Mutational analysis of a nanobody designed against a LuxR family regulator

The surface covered by the binder lay in the C-terminal part of the target, a LuxR family transcriptional regulator from Bacteroidota. It comprised helices and adjoining loops, with nonpolar side chains set among polar and charged ones.

Target sequence: MIKVHIADDHKMLVEGLRLAINESEVAEVSDVSFSLNECRKMLTQALPDVLLLDISMPDGNGIEFCSEIHESYPGVKILILTSHDEYTMVNRAMSAGASGYILKNALSEEVIKGIETVLSGEIFLSHQIDLLVKKCTGDTVWLTVREQELLCHIVNGLTNQEIAEQMYLSVETIKTYRKNLIQKLGARNSMDLVRIAIQDKWI

Starting nanobody (VHH) sequence: QLQLVESGGGLVQAGGSLRLSCTASGSSTIMGWFRQGPGKEREFVAYITVRKDRPYYADSVKGRFTISRDNAKNTLYLQMNSLKSEDTAVYYCAARDDDSRKDYFVWGKGTRVTVSS

Predicted complex (target, then binder):
């Protein structure tokens, strides 16, 4: 029996998922947490086969948490369950080590299929997300962890010198990376880069 | 360091208007407005460049808000018309420090706008 841990602060959604998963005869919900801190504590005591993770949690960033869990417990398959349907969020989640991405408006059958798929070692995207990713084929922008880190520092107003110190790089390297980010994200200028970062949720 | 001082926030009824100002301590070629509503993430509102004097707006405010600047006074304006409760937020001025060696952005402290229904 597949063990599932649900980390989501929406109690009605969690109850519906618990019922659907337990009735599937494929998986069972072994644990539920309503915050990232609670989830972290529970994972030190018992590891699920699949972590069903909401990225919009009250006490932190679920994508950062996804990266933390993936590094700490690489055997746990992480399946994102969220209301966010932006391509940039899918990119960030998958880069952080998620094995799948499901919208909260997905049918319970999709969630069950997602659980089975990620345990088989394959990537699962719910139907709406799969369509979104296919529309972005070819010229889809994908930022590395370093590029995302740099973008965050730029938005927070750090100078090139401060960024160089934070990232252990030279100031000239930071200037080059900044120019490359502007071009890569199709920004018209440096303010437009800040707009894209915030509006499209790259940070 | 370039400094930004916002003003003009306050309480207004839905459908009303406000004009925000942001005075910069020095010149900047690019200035803009962002906002953060209660319990929400910061979001983009508008920006304008001095050389092209060409505004760019978020879809949610297009047609209702007008960004402009007075280059002689280093002052950025945001005229907000037809205000909705969703426009309630702290509004932040942002500008690029044009010092040739720094090339970074500066944020103001913000001015609060509350739209009552």

On the target, this surface included I154 to N160, K175, R178, much of the stretch from R188 to Q199, and I203. Residues are numbered sequentially along each chain, not by an antibody scheme. All structures and binding outcomes described here were predicted by computation, and none was measured in an experiment. Each variant was made from, and compared with, the best design up to that point, termed the reference.

(1) The mutation D99->Y replaced an acidic residue in the binder's CDR3 with an aromatic one. The starting design had no reliable placement on the target, so no contacts could be assigned to D99. The variant was predicted to bind worse. Its placement was also uncertain, leaving no structural explanation.

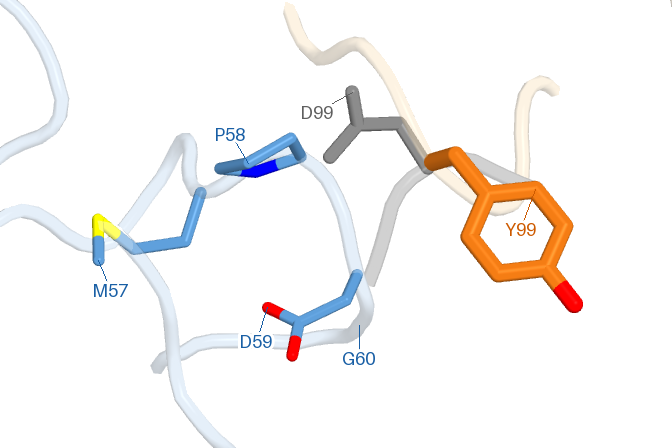
D99->Y near target M57, P58, D59 and G60, with the old binder overlaid on the new pose (old side chain gray, new side chain orange, target residues blue). Dashes in these pictures mark polar contacts in a single prediction; the text follows the consensus of the predictions, so the two can differ.

(2) I30->Y put a larger, aromatic side chain in CDR1, where the partners of the isoleucine were unknown. Predicted affinity fell. The complex remained too poorly defined to show why.

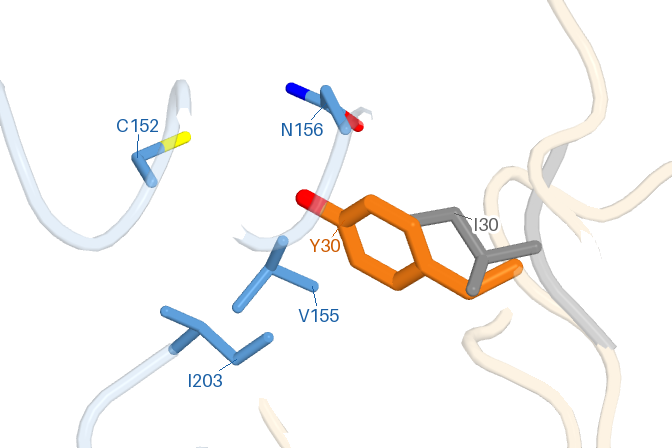
I30->Y with target C152, V155, N156 and I203, the old binder overlaid on the new pose.

(3) Y104->D/F105->D exchanged two aromatic residues late in CDR3, neither with assignable contacts, for aspartates. The pair was predicted to be deleterious, and no dependable binding mode emerged. Losing nonpolar surface or adding charge to an aspartate-rich loop may have been costly, but the two mutations were not separated.

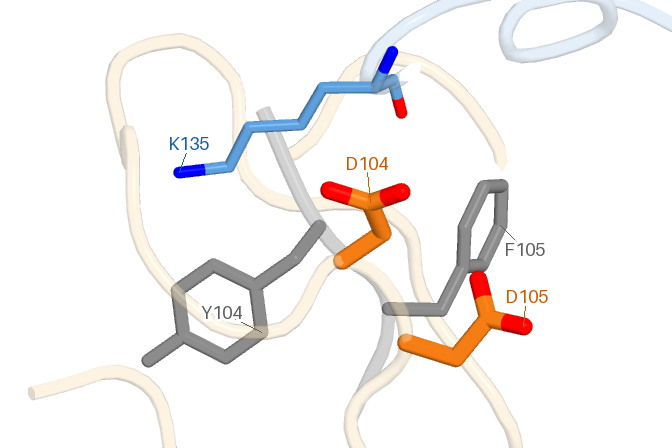
Y104->D/F105->D with target K135, the old binder overlaid on the new pose.

(4) A95->L enlarged a small residue at the base of CDR3 whose relation to the target was unresolved. This variant was expected to be a weaker binder. It could not be positioned reliably either, so contacts offered no explanation.

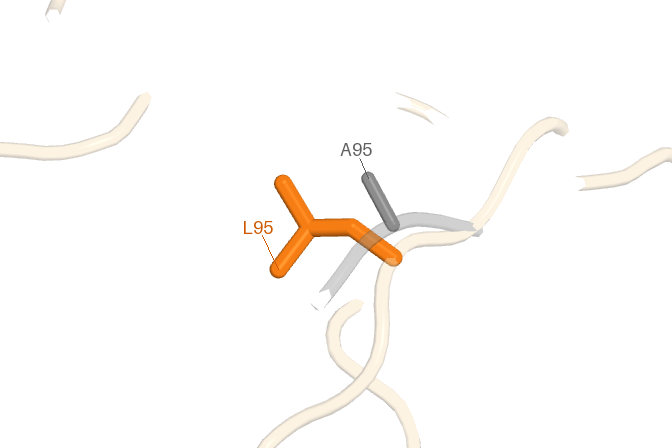
A95->L, the old binder overlaid on the new pose, with no target residue close enough to draw.

(5) I30->L changed the branching of the CDR1 side chain, still without known partners, while preserving its size. The mutation was predicted to be deleterious, and the starting design remained the reference. The binding mode stayed uncertain, as did the cause.

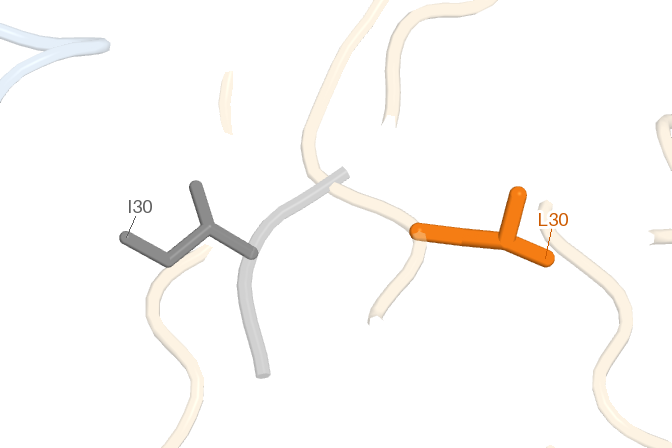
I30->L, the old binder overlaid on the new pose, with no target residue in drawing range.

(6) F105->I replaced a CDR3 aromatic ring of undetermined contacts with a smaller, branched aliphatic group. The variant was predicted to bind better and became the reference. The binder now adopted a well-defined position, with I105 resting against target S190 and M191. Isoleucine probably fitted this helical surface more readily than the bulkier ring while still burying nonpolar area.

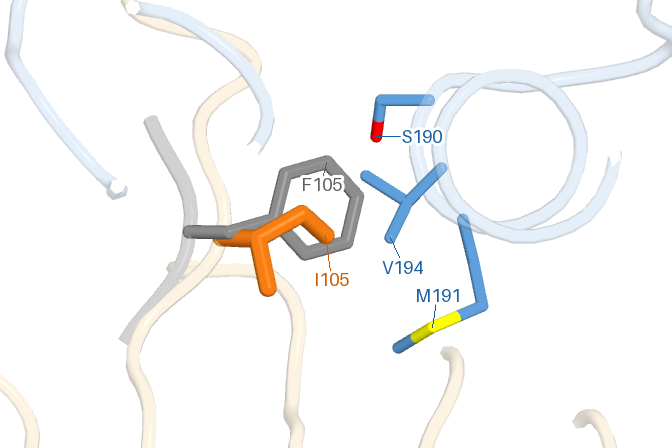
F105->I with target S190, M191 and V194.

(7) Y56->A/I105->V shortened two binder side chains. Y56, at the far end of CDR2, had lain against target R195, and I105 against S190 and M191. Predicted affinity fell sharply, and the binder no longer had a reliable placement. Reduced packing at either site could have been responsible, as neither mutation was examined alone.

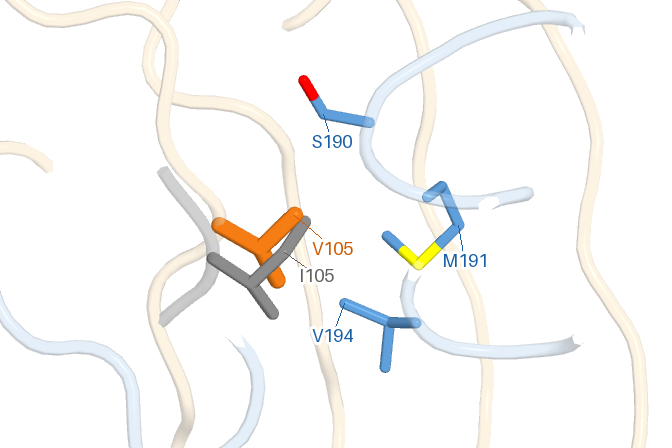
I105->V with target S190, M191 and V194.

(8) I105->D introduced a carboxylate where the binder's isoleucine had met target S190 and M191. The variant was predicted to bind far more weakly. Its contacts could not be established, but a charged group would plausibly lose favorable hydration beside the methionine and gain little in return.

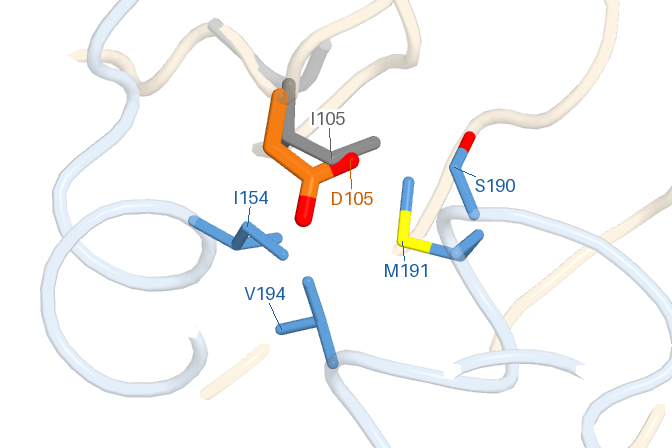
I105->D laid onto the earlier design's pose, with target I154, S190, M191 and V194.

(9) Y47->R altered the start of CDR2. The tyrosine had formed hydrogen bonds with target R188 and D192 and had packed against M191, D192 and R195. The mutation was predicted to be strongly deleterious, leaving the binder's orientation unresolved. Although arginine could in principle pair with D192, it lacked the ring and would have brought positive charge between the target's arginines.

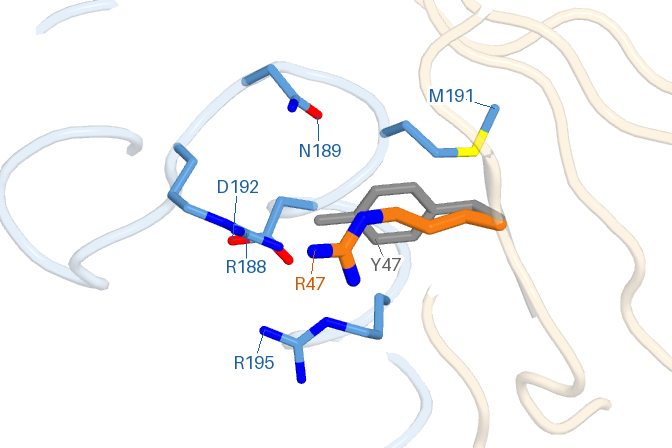
Y47->R laid onto the earlier design's pose, with target R188, N189, M191, D192 and R195.

(10) I105->R placed a long, basic side chain at the CDR3 position that had touched target S190 and M191. The result was expected to be a much weaker binder, and no trustworthy complex was obtained. Taken with variant 8, this suggested that the site disfavored charge of either sign and suited a compact nonpolar group.

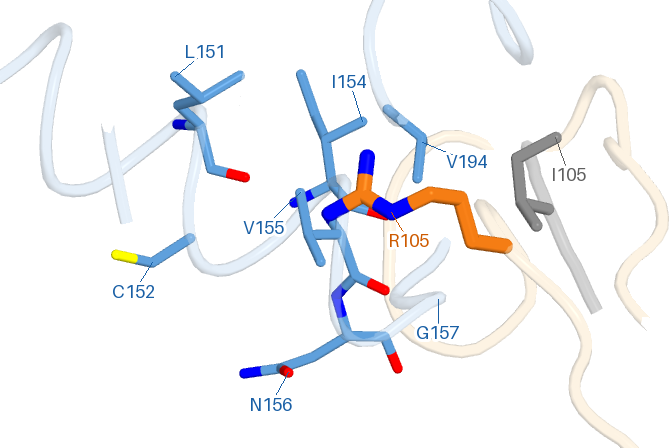
I105->R laid onto the earlier design's pose, with target L151, C152, I154, V155, N156, G157 and V194.

(11) Y47->A removed the binder's ring from target M191, D192 and R195, along with its hydrogen bonds to R188 and D192. Predicted affinity dropped steeply. The binding mode again became uncertain. Because alanine added no charge, the result implied that the tyrosine itself was valuable and that repulsion need not have been the whole explanation for variant 9.

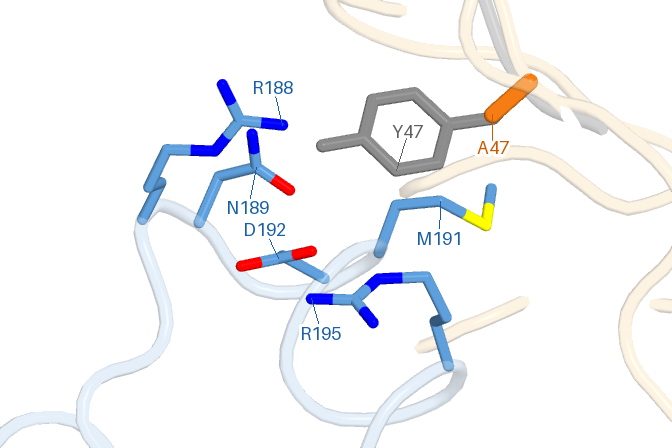
Y47->A laid onto the earlier design's pose, with target R188, N189, M191, D192 and R195.

(12) R96->S shortened a residue early in CDR3 that had only grazed target N189, S190 and M191. The variant was predicted to bind more tightly and became the reference, retaining I105. S96 made only marginal contact with S190 and M191, but binder D98 gained hydrogen bonds to the backbone and side chain of target S190. The benefit may therefore have been indirect, with removal of the bulky arginine letting the loop settle against the target.

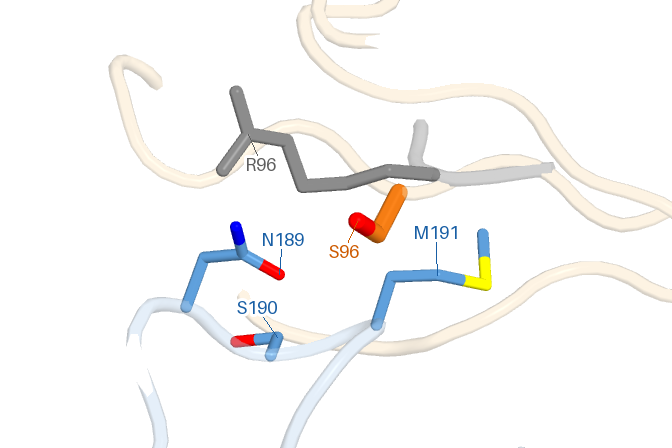
R96->S with target N189, S190 and M191.

(13) I30->Y/Y104->R changed CDR1 and CDR3 together. Binder I30 had rested on target N189 and M191, and Y104 on T159. This variant was predicted to bind far better, and both mutations were carried into the new reference. Y30 kept the same partners, while R104 extended along the target loop of G157, L158 and T159. Elsewhere, binder Y47 regained packing against target R195, absent in variant 12, and D98 lost its hydrogen bonds to S190. Broader coverage of the loop by the long arginine may have helped, as may a larger ring against M191, but neither mutation could be credited alone. I30->Y had been predicted to be deleterious in variant 2, although that background lacked a defined binding mode.

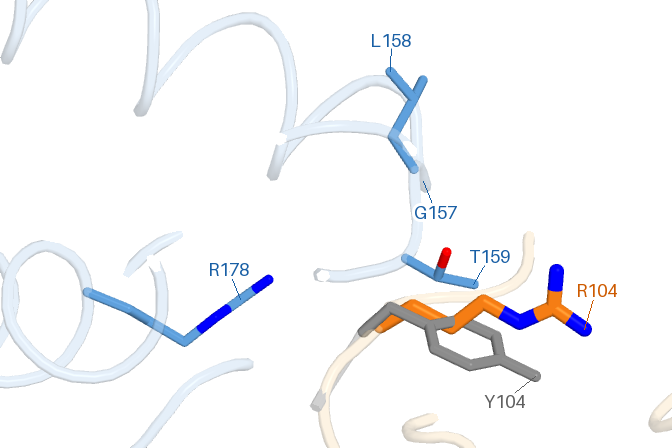
Y104->R with target G157, L158, T159 and R178.

(14) R101->Y removed a positive charge in CDR3 that had sat near the likewise positive target K175. The mutation was predicted to be neutral and was not retained. Y101 only brushed target N160, and binder D103 lost its hydrogen bond to that residue. Any relief of repulsion may have been offset by this loss, or the repulsion may have been minor.

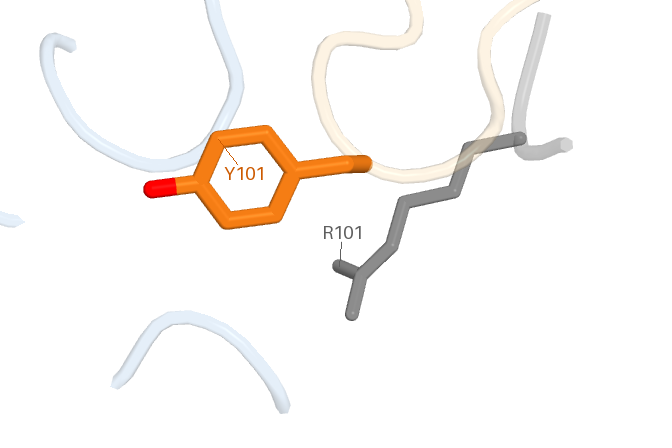
R101->Y, the old binder overlaid on the new pose, with no target residue near enough to draw.

(15) Y47->L/D103->R combined an aliphatic replacement in CDR2 with a charge reversal in CDR3. Binder Y47 had lain against target M191, D192 and R195 and hydrogen-bonded to D192. D103 had hydrogen-bonded to target N160 and, through its own backbone, to R178. The variant was predicted to bind much worse and could not be placed with confidence. Leucine could not reproduce the tyrosine's hydrogen bond, and R103 might have been repelled by R178, but their separate effects were unknown.

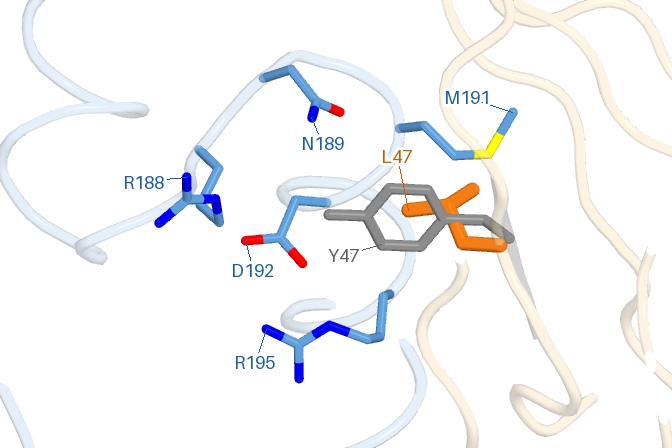
Y47->L laid onto the earlier design's pose, with target R188, N189, M191, D192 and R195.

(16) R101->W/D103->Q removed two opposite charges from CDR3. R101 had been close to target K175, and D103 had hydrogen-bonded to N160 and R178. Predicted affinity was essentially unchanged, and the reference was kept. W101 leaned on target Q161, while Q103 preserved both the bond to N160 and the backbone-mediated bond to R178. Hydrogen bonding at binder position 103 thus appeared to matter more than negative charge, and the added aromatic contact brought no evident net gain.

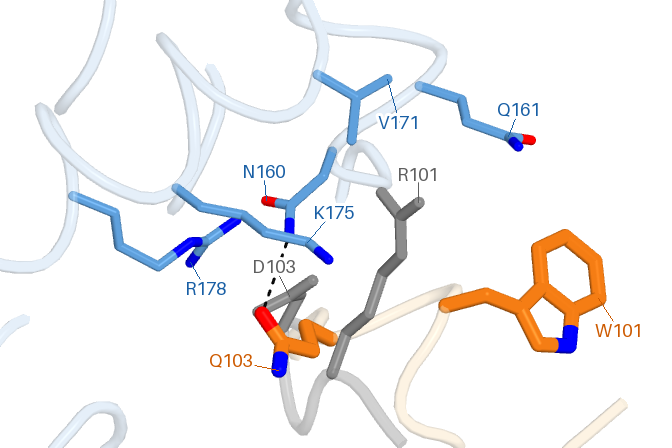
R101->W/D103->Q with target N160, Q161, V171, K175 and R178.

(17) Y47->R was introduced into the reference from variant 13, in which the tyrosine contacted target M191, D192 and R195 and hydrogen-bonded to D192. The variant was predicted to bind much more weakly. R47 lay near the like-charged target R188 and retained none of the tyrosine's interactions. Lost packing and hydrogen bonding, compounded by repulsion, were the likely causes.

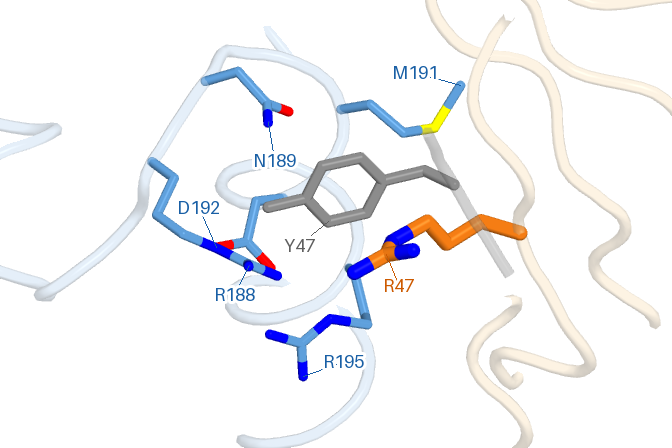
Y47->R with target R188, N189, M191, D192 and R195.

The best design overall was variant 13, which carried I30->Y/R96->S/Y104->R/F105->I. It had a confidently modelled interface and was predicted to bind far better than the starting nanobody.

Final sequence: QLQLVESGGGLVQAGGSLRLSCTASGSSTYMGWFRQGPGKEREFVAYITVRKDRPYYADSVKGRFTISRDNAKNTLYLQMNSLKSEDTAVYYCAASDDDSRKDRIVWGKGTRVTVSS

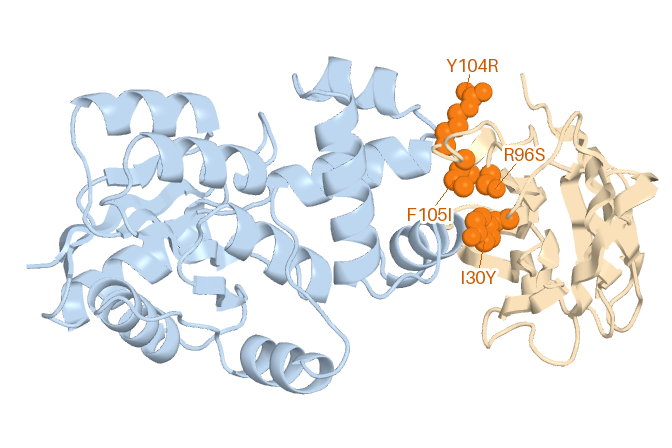
The whole final complex, with the target pale blue, the binder pale orange and the side chains that differ from the start as orange spheres.

The predictions favored a binder that enclosed the target's nonpolar patch of M191, V194 and I198. In the final model, binder Y30, F34, Y47, A94 and I105 converged on M191. Binder F34, I105 and W107 covered V194, while F34, R42 and W107 met I198, and F34, F44 and Y47 lay against target R195. W107 also hydrogen-bonded to the backbone of target V155. The roles of binder F34, R42, F44, A94 and W107 rested on the model alone, since they were never mutated.

The clearest predicted preferences were for a compact aliphatic residue, isoleucine, at binder position 105, and for tyrosine at 47, which combined ring packing with a hydrogen bond to target D192. Around this core, the predictions favored a small serine at 96, and Y30 together with an R104 that reached along target G157 to T159. They were consistent with keeping a side chain at 103 that could hydrogen-bond to target N160, whereas position 101 tolerated both basic and aromatic residues. The changes they most clearly disfavored were charge of either sign at 105 and loss of the tyrosine at 47, whether by truncation or by placing a positive charge beside target R188.